Side-chain changes in a nanobody against isoleucine--tRNA ligase

An arginine stands out on one strand of our target, a positive charge with a glutamate as its neighbor and an aspartate on a nearby helix. The target is isoleucine--tRNA ligase from a Clostridiales bacterium, possibly a single domain of it, and the binder is a 125-residue nanobody. Every structure and binding effect here comes from computation, not the bench.

Target: MKLAVDGEILDVVKDYVLITISAKEGFTVAMENNLFVILETTLTQELLDEGYAREFISKVQQMRKNNGYEMMDRIKIFYDGDDEIAKAVNIYMDYIMKETLADALERTGDDSFEKQDLNGHDTGMKLEKL

Starting binder: EVQLVESGGGLVEAGGSLRLSCVASGLTSDINAMAWFRQVPGQEREFVSHINWEYGSTYYADSVKGRFTISRDNAKNAMYLQMNELKPDDTAVYYCAAHAGGYVYSRKARYYDFWGQGTQVTVSS

Here is the predicted structure of the unmutated complex.
């Protein structure tokens, strides 16, 4: 049954490719049932990682505004996040830096950082204007 | 103190391949990021590639993407740059760079604390 999202077998999420979990479990790819299962698993983790990245960008943008930065100011970003946040940040690193006008992004521990909630993950953050 | 030593440079014809190595020594336990930069005389150092030491994530300048591959060997404290499909425009001194402390990603040379002396790569037409 096609889902009304954009007219393809990947209608739920446009541009998704068929992905199998079989690389670790060694089972044969079946188009309809395996696609549905694999697509849901991949979509869930990919959606989580993308969500973390968008929240990261959103919090940085809010901090830029609260600190009175100019629209085109370049920054360095510091954060203190768990491994799940760090993995998402690494996947979307160039995207985050482009959207926030960052020249550098540093993962470091510091209890003095402003605490931010990134979709349930408590993350310390700090900006420096360059 | 961290010391970085590059090797593997040389003269190669266009379309050829080279593999650069960078060996880190000294107080290397704090290294969290390593990168390759290159420099043509009279120009600033240009970002080539970066590797996250913990997660292994890799990043490339657009001009080398698909042709160059960065890798690491943690047991040897070594980083490599496999350069394929070399072009005359790739001619430069190639520098190994590292950052110690918290993990930092940047395409700007000023964010790297330690540098090698460089190795010359010359690509003839």
């Amino acid at each position: 049954m096609k889902l009304a999202v954009d007219g393809e077998i990947l209608d739920v999420v446009k541009d998704y490719v068929l992905i199998t979990i079989s690389a670790k479990e060694g089972f044969t790819v079946a188009m309809e049932n395996n696609l549905f299962v694999i697509l849901e698993t991949t979509l869930t983790q990919e959606l989580l990682d993308e969500g973390y990245a968008r929240e990261f960008i959103s919090k940085v943008q809010q901090m830029r505004k609260n600190n009175g930065y100019e629209m085109m100011d370049r920054i360095k970003i510091f954060y203190d996040g768990d491994d799940e946040i760090a993995k998402a940040v690494n996947i979307y690193m160039d995207y985050i830096m482009k959207e926030t006008l960052a020249d550098a992004l540093e993962r470091t521990g510091d209890d003095s950082f402003e605490k931010q909630d990134l979709n349930g993950h408590d993350t310390g953050m700090k900006l420096e204007k360059l | 103190e961290v010391q970085l030593v590059e090797s593997g440079g040389g003269l190669v014809e266009a379309g050829g391949s080279l593999r650069l190595s960078c060996v880190a020594s000294g107080l290397t336990s704090d290294i969290n990021a390593m990168a390759w930069f290159r420099q043509v005389p009279g120009q600033e150092r240009e970002f080539v590639s970066h590797i996250n030491w913990e997660y292994g994530s890799t990043y490339y300048a657009d001009s080398v993407k698909g042709r160059f591959t960065i890798s690491r060997d943690n047991a040897k404290n070594a980083m490599y740059l496999q350069m394929n499909e070399l072009k005359p425009d790739d001619t430069a001194v190639y520098y190994c760079a590292a950052h110690a402390g918290g993990y930092v990603y940047s395409r700007k040379a000023r964010y790297y604390d330690f540098w090698g002396q460089g190795t010359q790569v010359t690509v003839s037409s």

Numbering runs sequentially along each chain, without an antibody scheme. Changes always refer to the binder. Its CDR2 loop faces the target's D83, A86, N90 and M93, while its CDR3 follows the target from D103 to that arginine, R107, and reaches across to D94 and M97. The starting binder is our current lead.

Trial 1 is R107->P in CDR3, where the binder's own arginine forms a salt bridge with the target's D94. The prediction flags a large possible loss of affinity. The variant cannot be placed reliably on the target. Proline removes the charge and constrains the backbone, and either could be responsible.

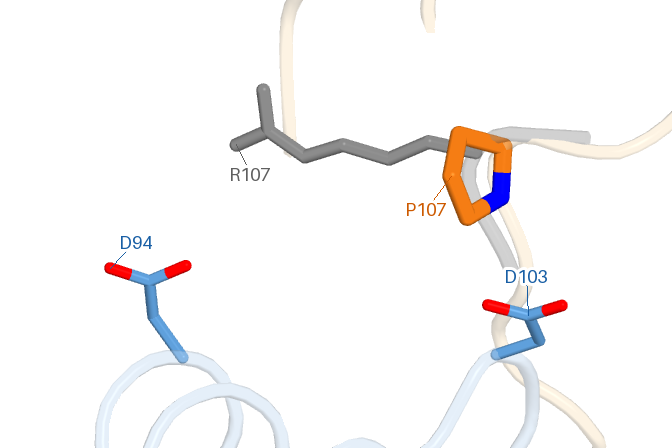
R107->P near the target's D94 and D103, with the old side chain gray, the new one orange and target residues blue. Here and below, any dashes link polar atoms that lie close in one sampled model; the discussion ignores those that don't recur across predictions.

Trial 2 combines S57->P in CDR2 with Y105->D and Y111->L in CDR3. S57 grazes the target's N90, and Y111 rests on its A104. Y105 lies against the target's M93, D94 and M97, hydrogen bonds to D94, and pairs backbones with L105. The variant shows much poorer predicted binding. No trustworthy pose emerges. An aspartate facing methionines and another aspartate is a plausible cause, but the changes cannot be separated.

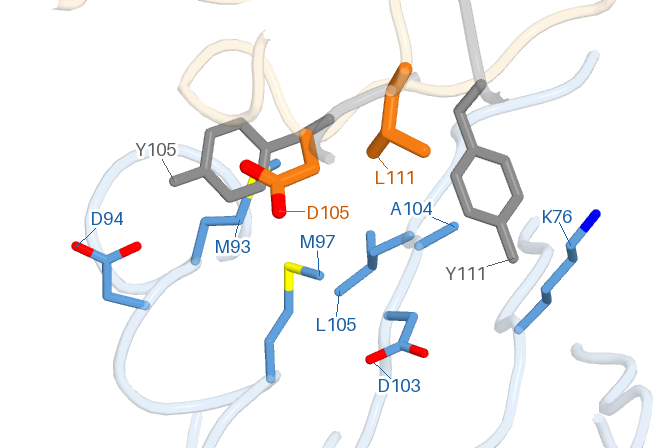
Y105->D and Y111->L with the target's M93, D94, M97 and A104.

Trial 3 makes N52->G and Y59->I in CDR2 and V104->F in CDR3. On the target, N52 brushes N90, Y59 bonds to the N90 backbone and covers M93, and V104 leans on E106. The set is computed to be unfavorable. G52 has no stable contact and I59 only skims the target's D94, although F104 reaches its A104 and E106. The binder's H99 and G102 gain bonds to E106, and Y103 meets N90. These gains may not repay what CDR2 gives up.

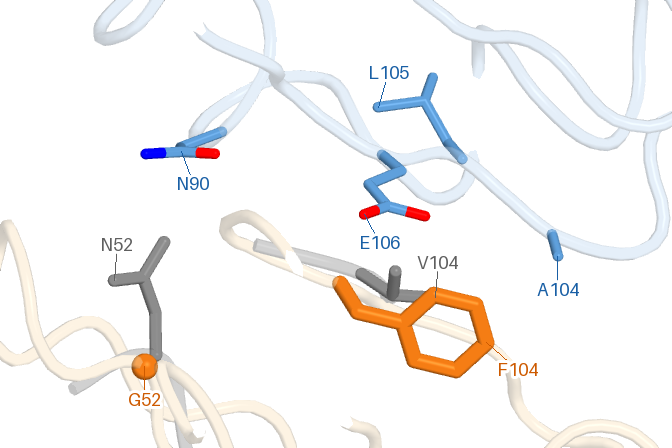
V104->F and N52->G with the target's N90, A104 and E106.

Trial 4 is Y105->L, replacing the tyrosine that spans the target's M93, D94 and M97. In silico, affinity falls far below the current lead's. Leucine keeps the backbone pairing and touches the target's V89, M93 and L105, but loses D94 and M97, and new contacts by the binder's Y59, H99 and Y111 do not compensate. Greasiness alone seems insufficient: tyrosine also supplies reach and a hydroxyl.

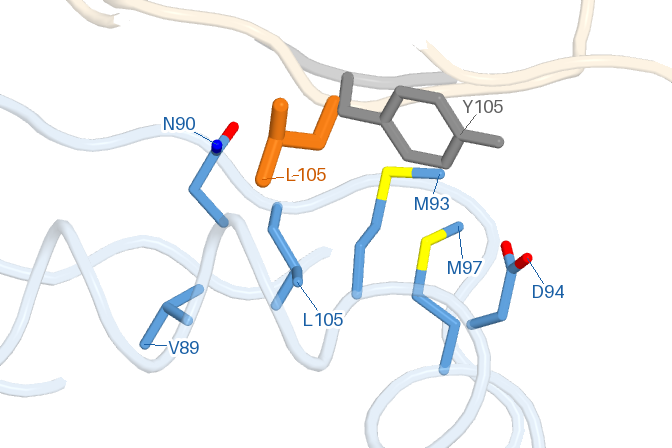
Y105->L among the target's V89, M93, D94, M97 and L105.

Trial 5 brings S57->T, G102->D and Y103->I. S57 lightly touches the target's N90; in CDR3, G102 grazes its E106 and R107, and Y103 pairs backbones with R107. We get a flag for a steep predicted drop in affinity. The binder's position becomes uncertain. An aspartate beside the target's E106 could be repelled, though no change is tested separately.

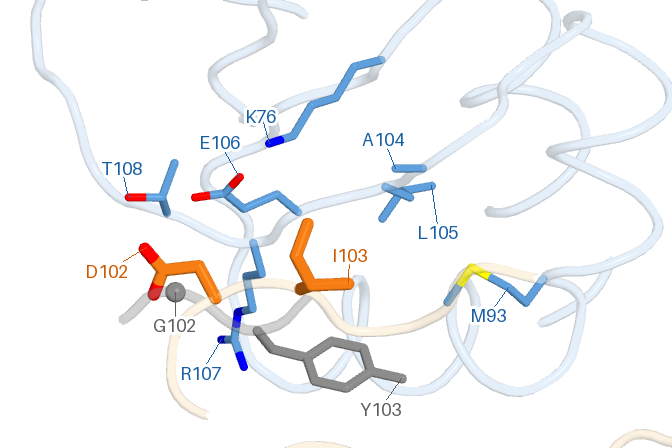
Y103->I and G102->D near the target's E106 and R107.

Trial 6 is G102->Y, at the glycine that skirts the target's E106 and R107. Predicted binding is essentially unchanged. The ring settles against the target's E106, T108 and G109. Evidently there is room here, but added contact need not help.

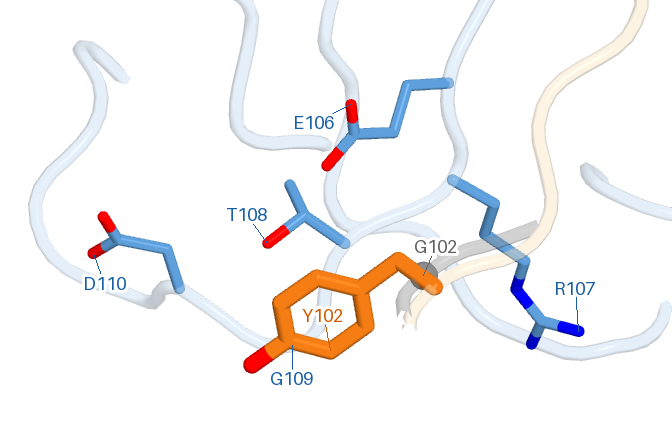
G102->Y beside the target's E106, T108 and G109.

Trial 7 is Y111->K, replacing the ring that rests on the target's A104. The model rates it strongly unfavorable. It finds no dependable arrangement for the complex. Lysine gives up a flat packing surface and may bring an unwelcome positive charge near the target's K76.

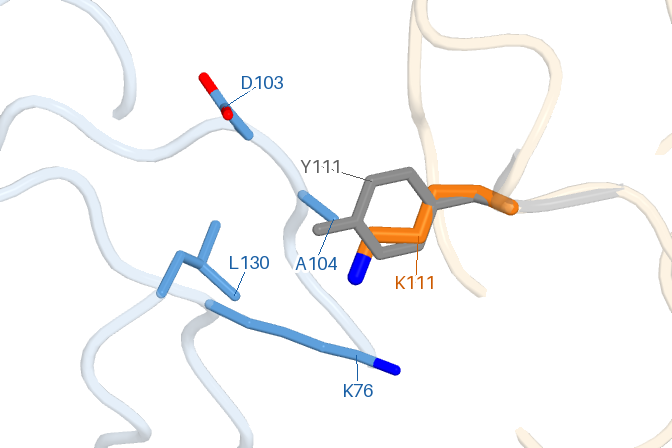
Y111->K, laid onto the earlier design's pose, near the target's K76, D103, A104 and L130.

Trial 8 combines Y55->F and Y59->F in CDR2 with Y103->E in CDR3. Y55 hydrogen bonds to the target's D83 and R107 and touches A86; Y59 engages its N90 and M93; Y103 pairs backbones with its R107. Computed affinity improves, and this variant becomes the current lead. F55 packs against the target's D83 and A86, and F59 against N90 and M93. E103 keeps the backbone bond while adding packing and a salt bridge with R107. The binder's S57 also settles on N90, and H99 and G102 bond to E106. Charge pairing is an attractive explanation, but credit belongs to the set.

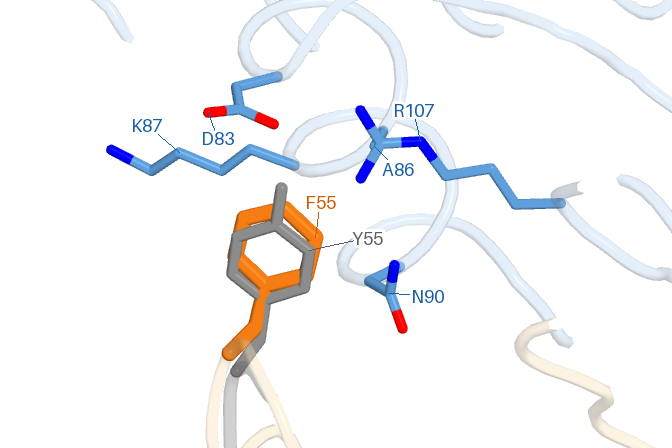
Y55->F with the target's D83, A86 and R107.

Trial 9 makes E54->I in CDR2 and V104->S and K108->R in CDR3. E54 bridges to the target's R107 but sits near the like-charged D83; V104 contacts its E106, and K108 its D103. The prediction warns of a major affinity loss. No reliable pose is found. Losing valine's nonpolar bulk may contribute, but the cause is unresolved.

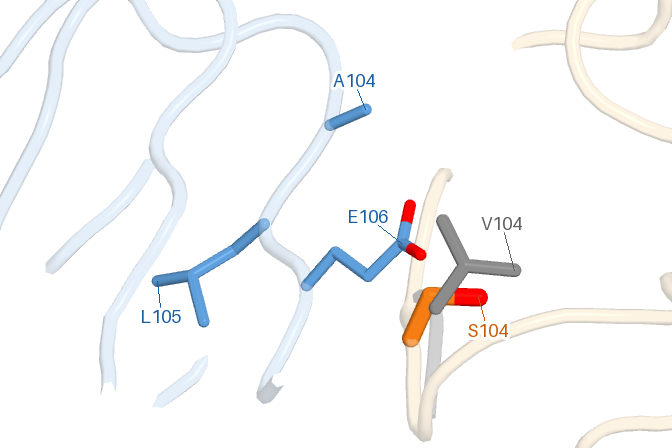
V104->S beside the target's A104, L105 and E106.

Trial 10 is E54->Y, at the glutamate lying between the target's R107 and D83. The variant shows better predicted binding and becomes the current lead. Y54 packs against D83 and hydrogen bonds to it. Swapping repulsion for a hydrogen bond probably outweighs the lost salt bridge, especially as the binder's E103 already pairs with that arginine.

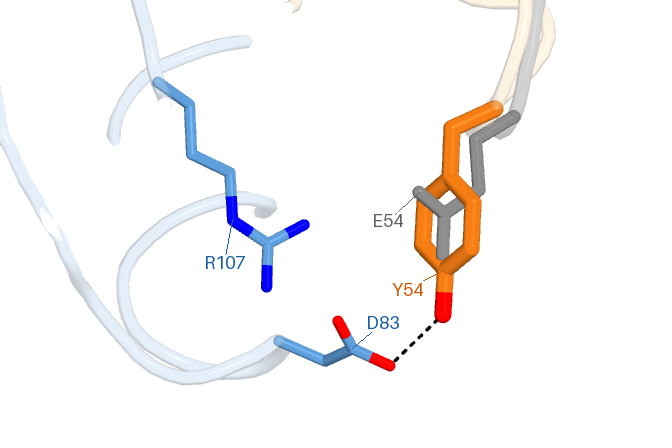
E54->Y with the target's D83 and R107.

Trial 11 is V104->E, where valine lies against the target's E106. This is predicted to be highly unfavorable. The complex no longer has a credible pose. A carboxylate pressed against another carboxylate is a likely reason.

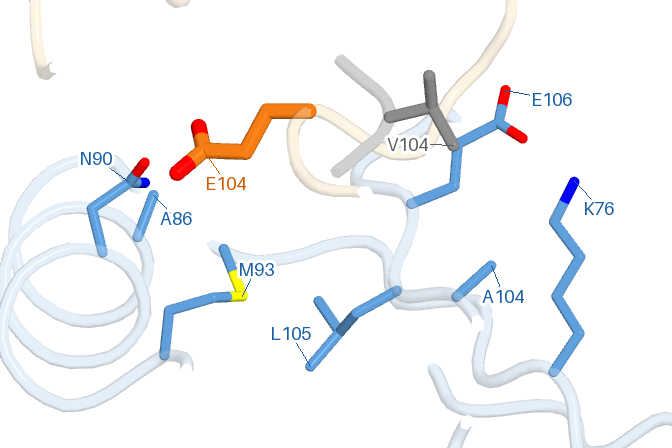
V104->E, laid onto the earlier design's pose, near the target's A104, L105 and E106.

Trial 12 combines Y54->E, S57->T and E103->Y. On the target, Y54 bonds to D83, S57 rests on N90, and E103 forms its salt bridge with R107. In silico, affinity declines relative to the current lead. E54 again crowds D83 with like charge, T57 scarcely reaches N90, and Y103 keeps only the backbone bond. The binder's F55 shifts from D83 toward N90, F59 leaves N90, and H99 loses its bond to E106. Poorer charge matching plausibly contributes.

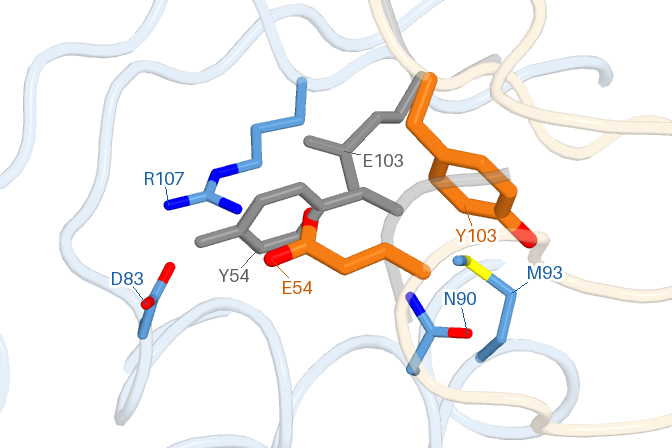
E103->Y and Y54->E with the target's D83 and R107.

Trial 13 is S106->R in CDR3, where serine hydrogen bonds to the backbone of the target's D103 and touches A104. The flag here is for a large predicted loss of affinity. The variant cannot be positioned with confidence. Arginine is probably too long for a place where a short hydroxyl meets the backbone.

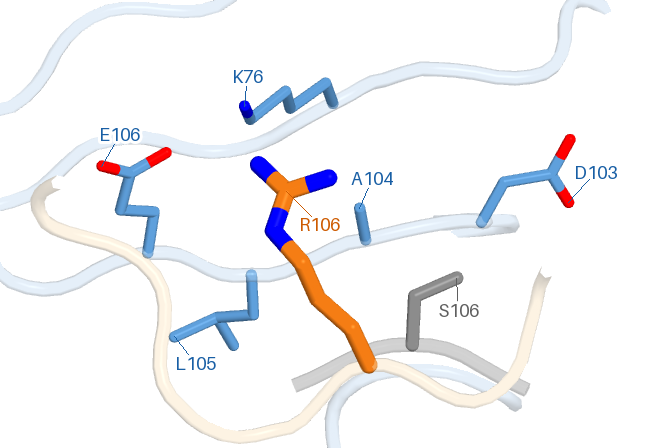
S106->R, laid onto the earlier design's pose, near the target's D103 and A104.

Trial 14 makes Y54->F, F55->L and Y111->A. In the current lead, Y54 bonds to the target's D83, F55 covers its D83, A86 and K87, and Y111 lies against its K76, D103, A104 and L130. Modelled binding is poorer. F54 makes no lasting contact, L55 keeps A86 and K87, and A111 just grazes A104. The binder's E103 also stops packing on R107. Each change sheds contact, so they may share the cost.

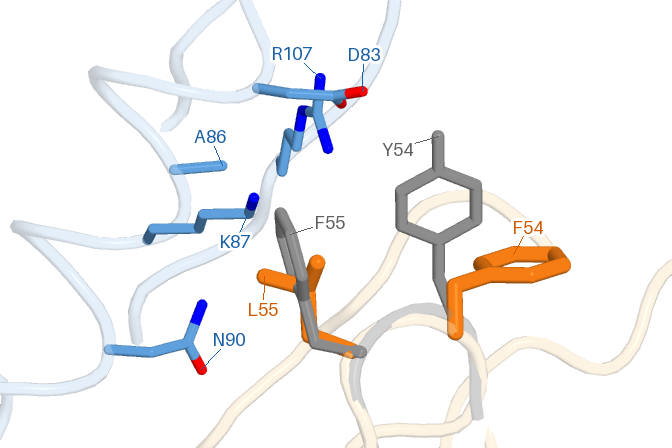
F55->L and Y54->F with the target's D83, A86 and K87.

Trial 15 is F55->S, at the ring covering the target's D83, A86 and K87. The computed effect is sharply unfavorable. S55 merely brushes the target's N90. The binder's S57 gains a bond there, but Y54 stops packing on D83 and E103 loses its packing and salt bridge with R107. The ring appears to support its neighbors' contacts as well as its own.

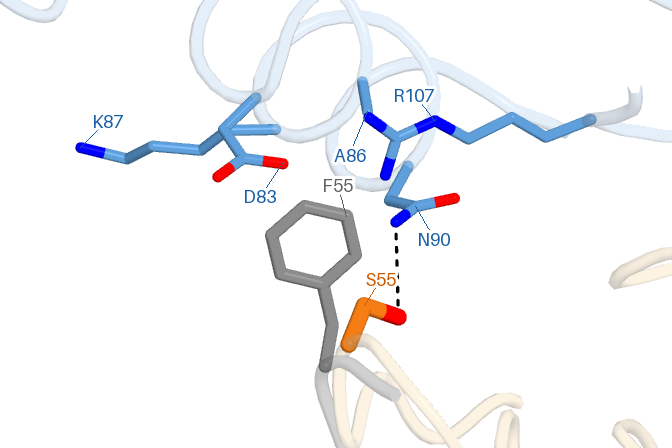
F55->S near the target's D83, A86, K87 and N90.

Trial 16 is V104->A, trimming the side chain that meets the target's E106. Predicted affinity ends up far below the current lead's. Alanine still touches E106, so the contacts do not explain this. Valine's branched shape may help hold the loop in an extended form.

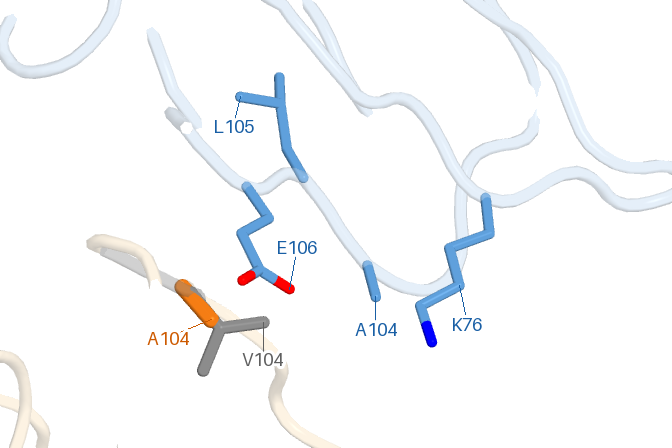
V104->A beside the target's A104, L105 and E106.

Trial 17 is F55->Y, adding a hydroxyl to the ring over the target's D83, A86 and K87. The prediction points to a loss of affinity. Y55 hydrogen bonds to the target's D83 and R107 and packs on A86 and R107, and the binder's Y105 gains packing on D94. However, Y54 loses its hold on D83. The neighboring tyrosines seem to compete for that aspartate.

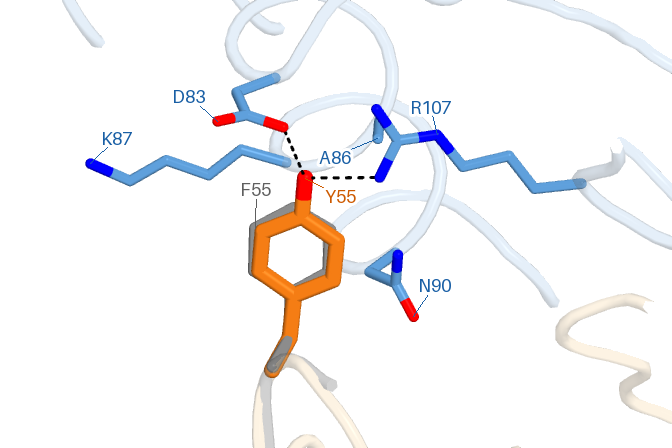
F55->Y with the target's D83, A86, K87 and R107.

The best design is the one from trial 10, carrying E54->Y, Y55->F, Y59->F and Y103->E. It is predicted to bind far better than the start, with a confidently modelled interface.

Final binder: EVQLVESGGGLVEAGGSLRLSCVASGLTSDINAMAWFRQVPGQEREFVSHINWYFGSTFYADSVKGRFTISRDNAKNAMYLQMNELKPDDTAVYYCAAHAGGEVYSRKARYYDFWGQGTQVTVSS

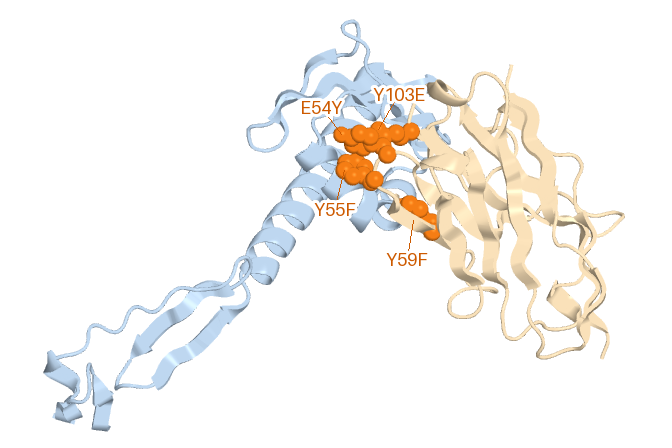
The whole final complex, with the target pale blue, the binder pale orange and side chains that differ from the start as orange spheres.

What does this target want? In CDR2, the predictions favor tyrosine at binder position 54 to bond with the target's D83, and phenylalanine at 55 to cover A86 and K87. F59 over the target's N90 and M93, and E103 against its R107, also belong to the favored design, though neither is tested alone.

In CDR3, the predictions favor backbone pairing with the target's strand, supported by valine at 104, tyrosine at 105 across the methionines, and a small serine at 106. They also favor keeping the binder's R107 opposite the target's D94, and its Y111 over A104. Position 102 tolerates a ring without gain. Avoid acids facing the target's D83 or E106, smaller side chains at binder positions 55, 104 and 105, arginine at 106, proline at 107, lysine at 111, and a second hydroxyl competing for the target's D83.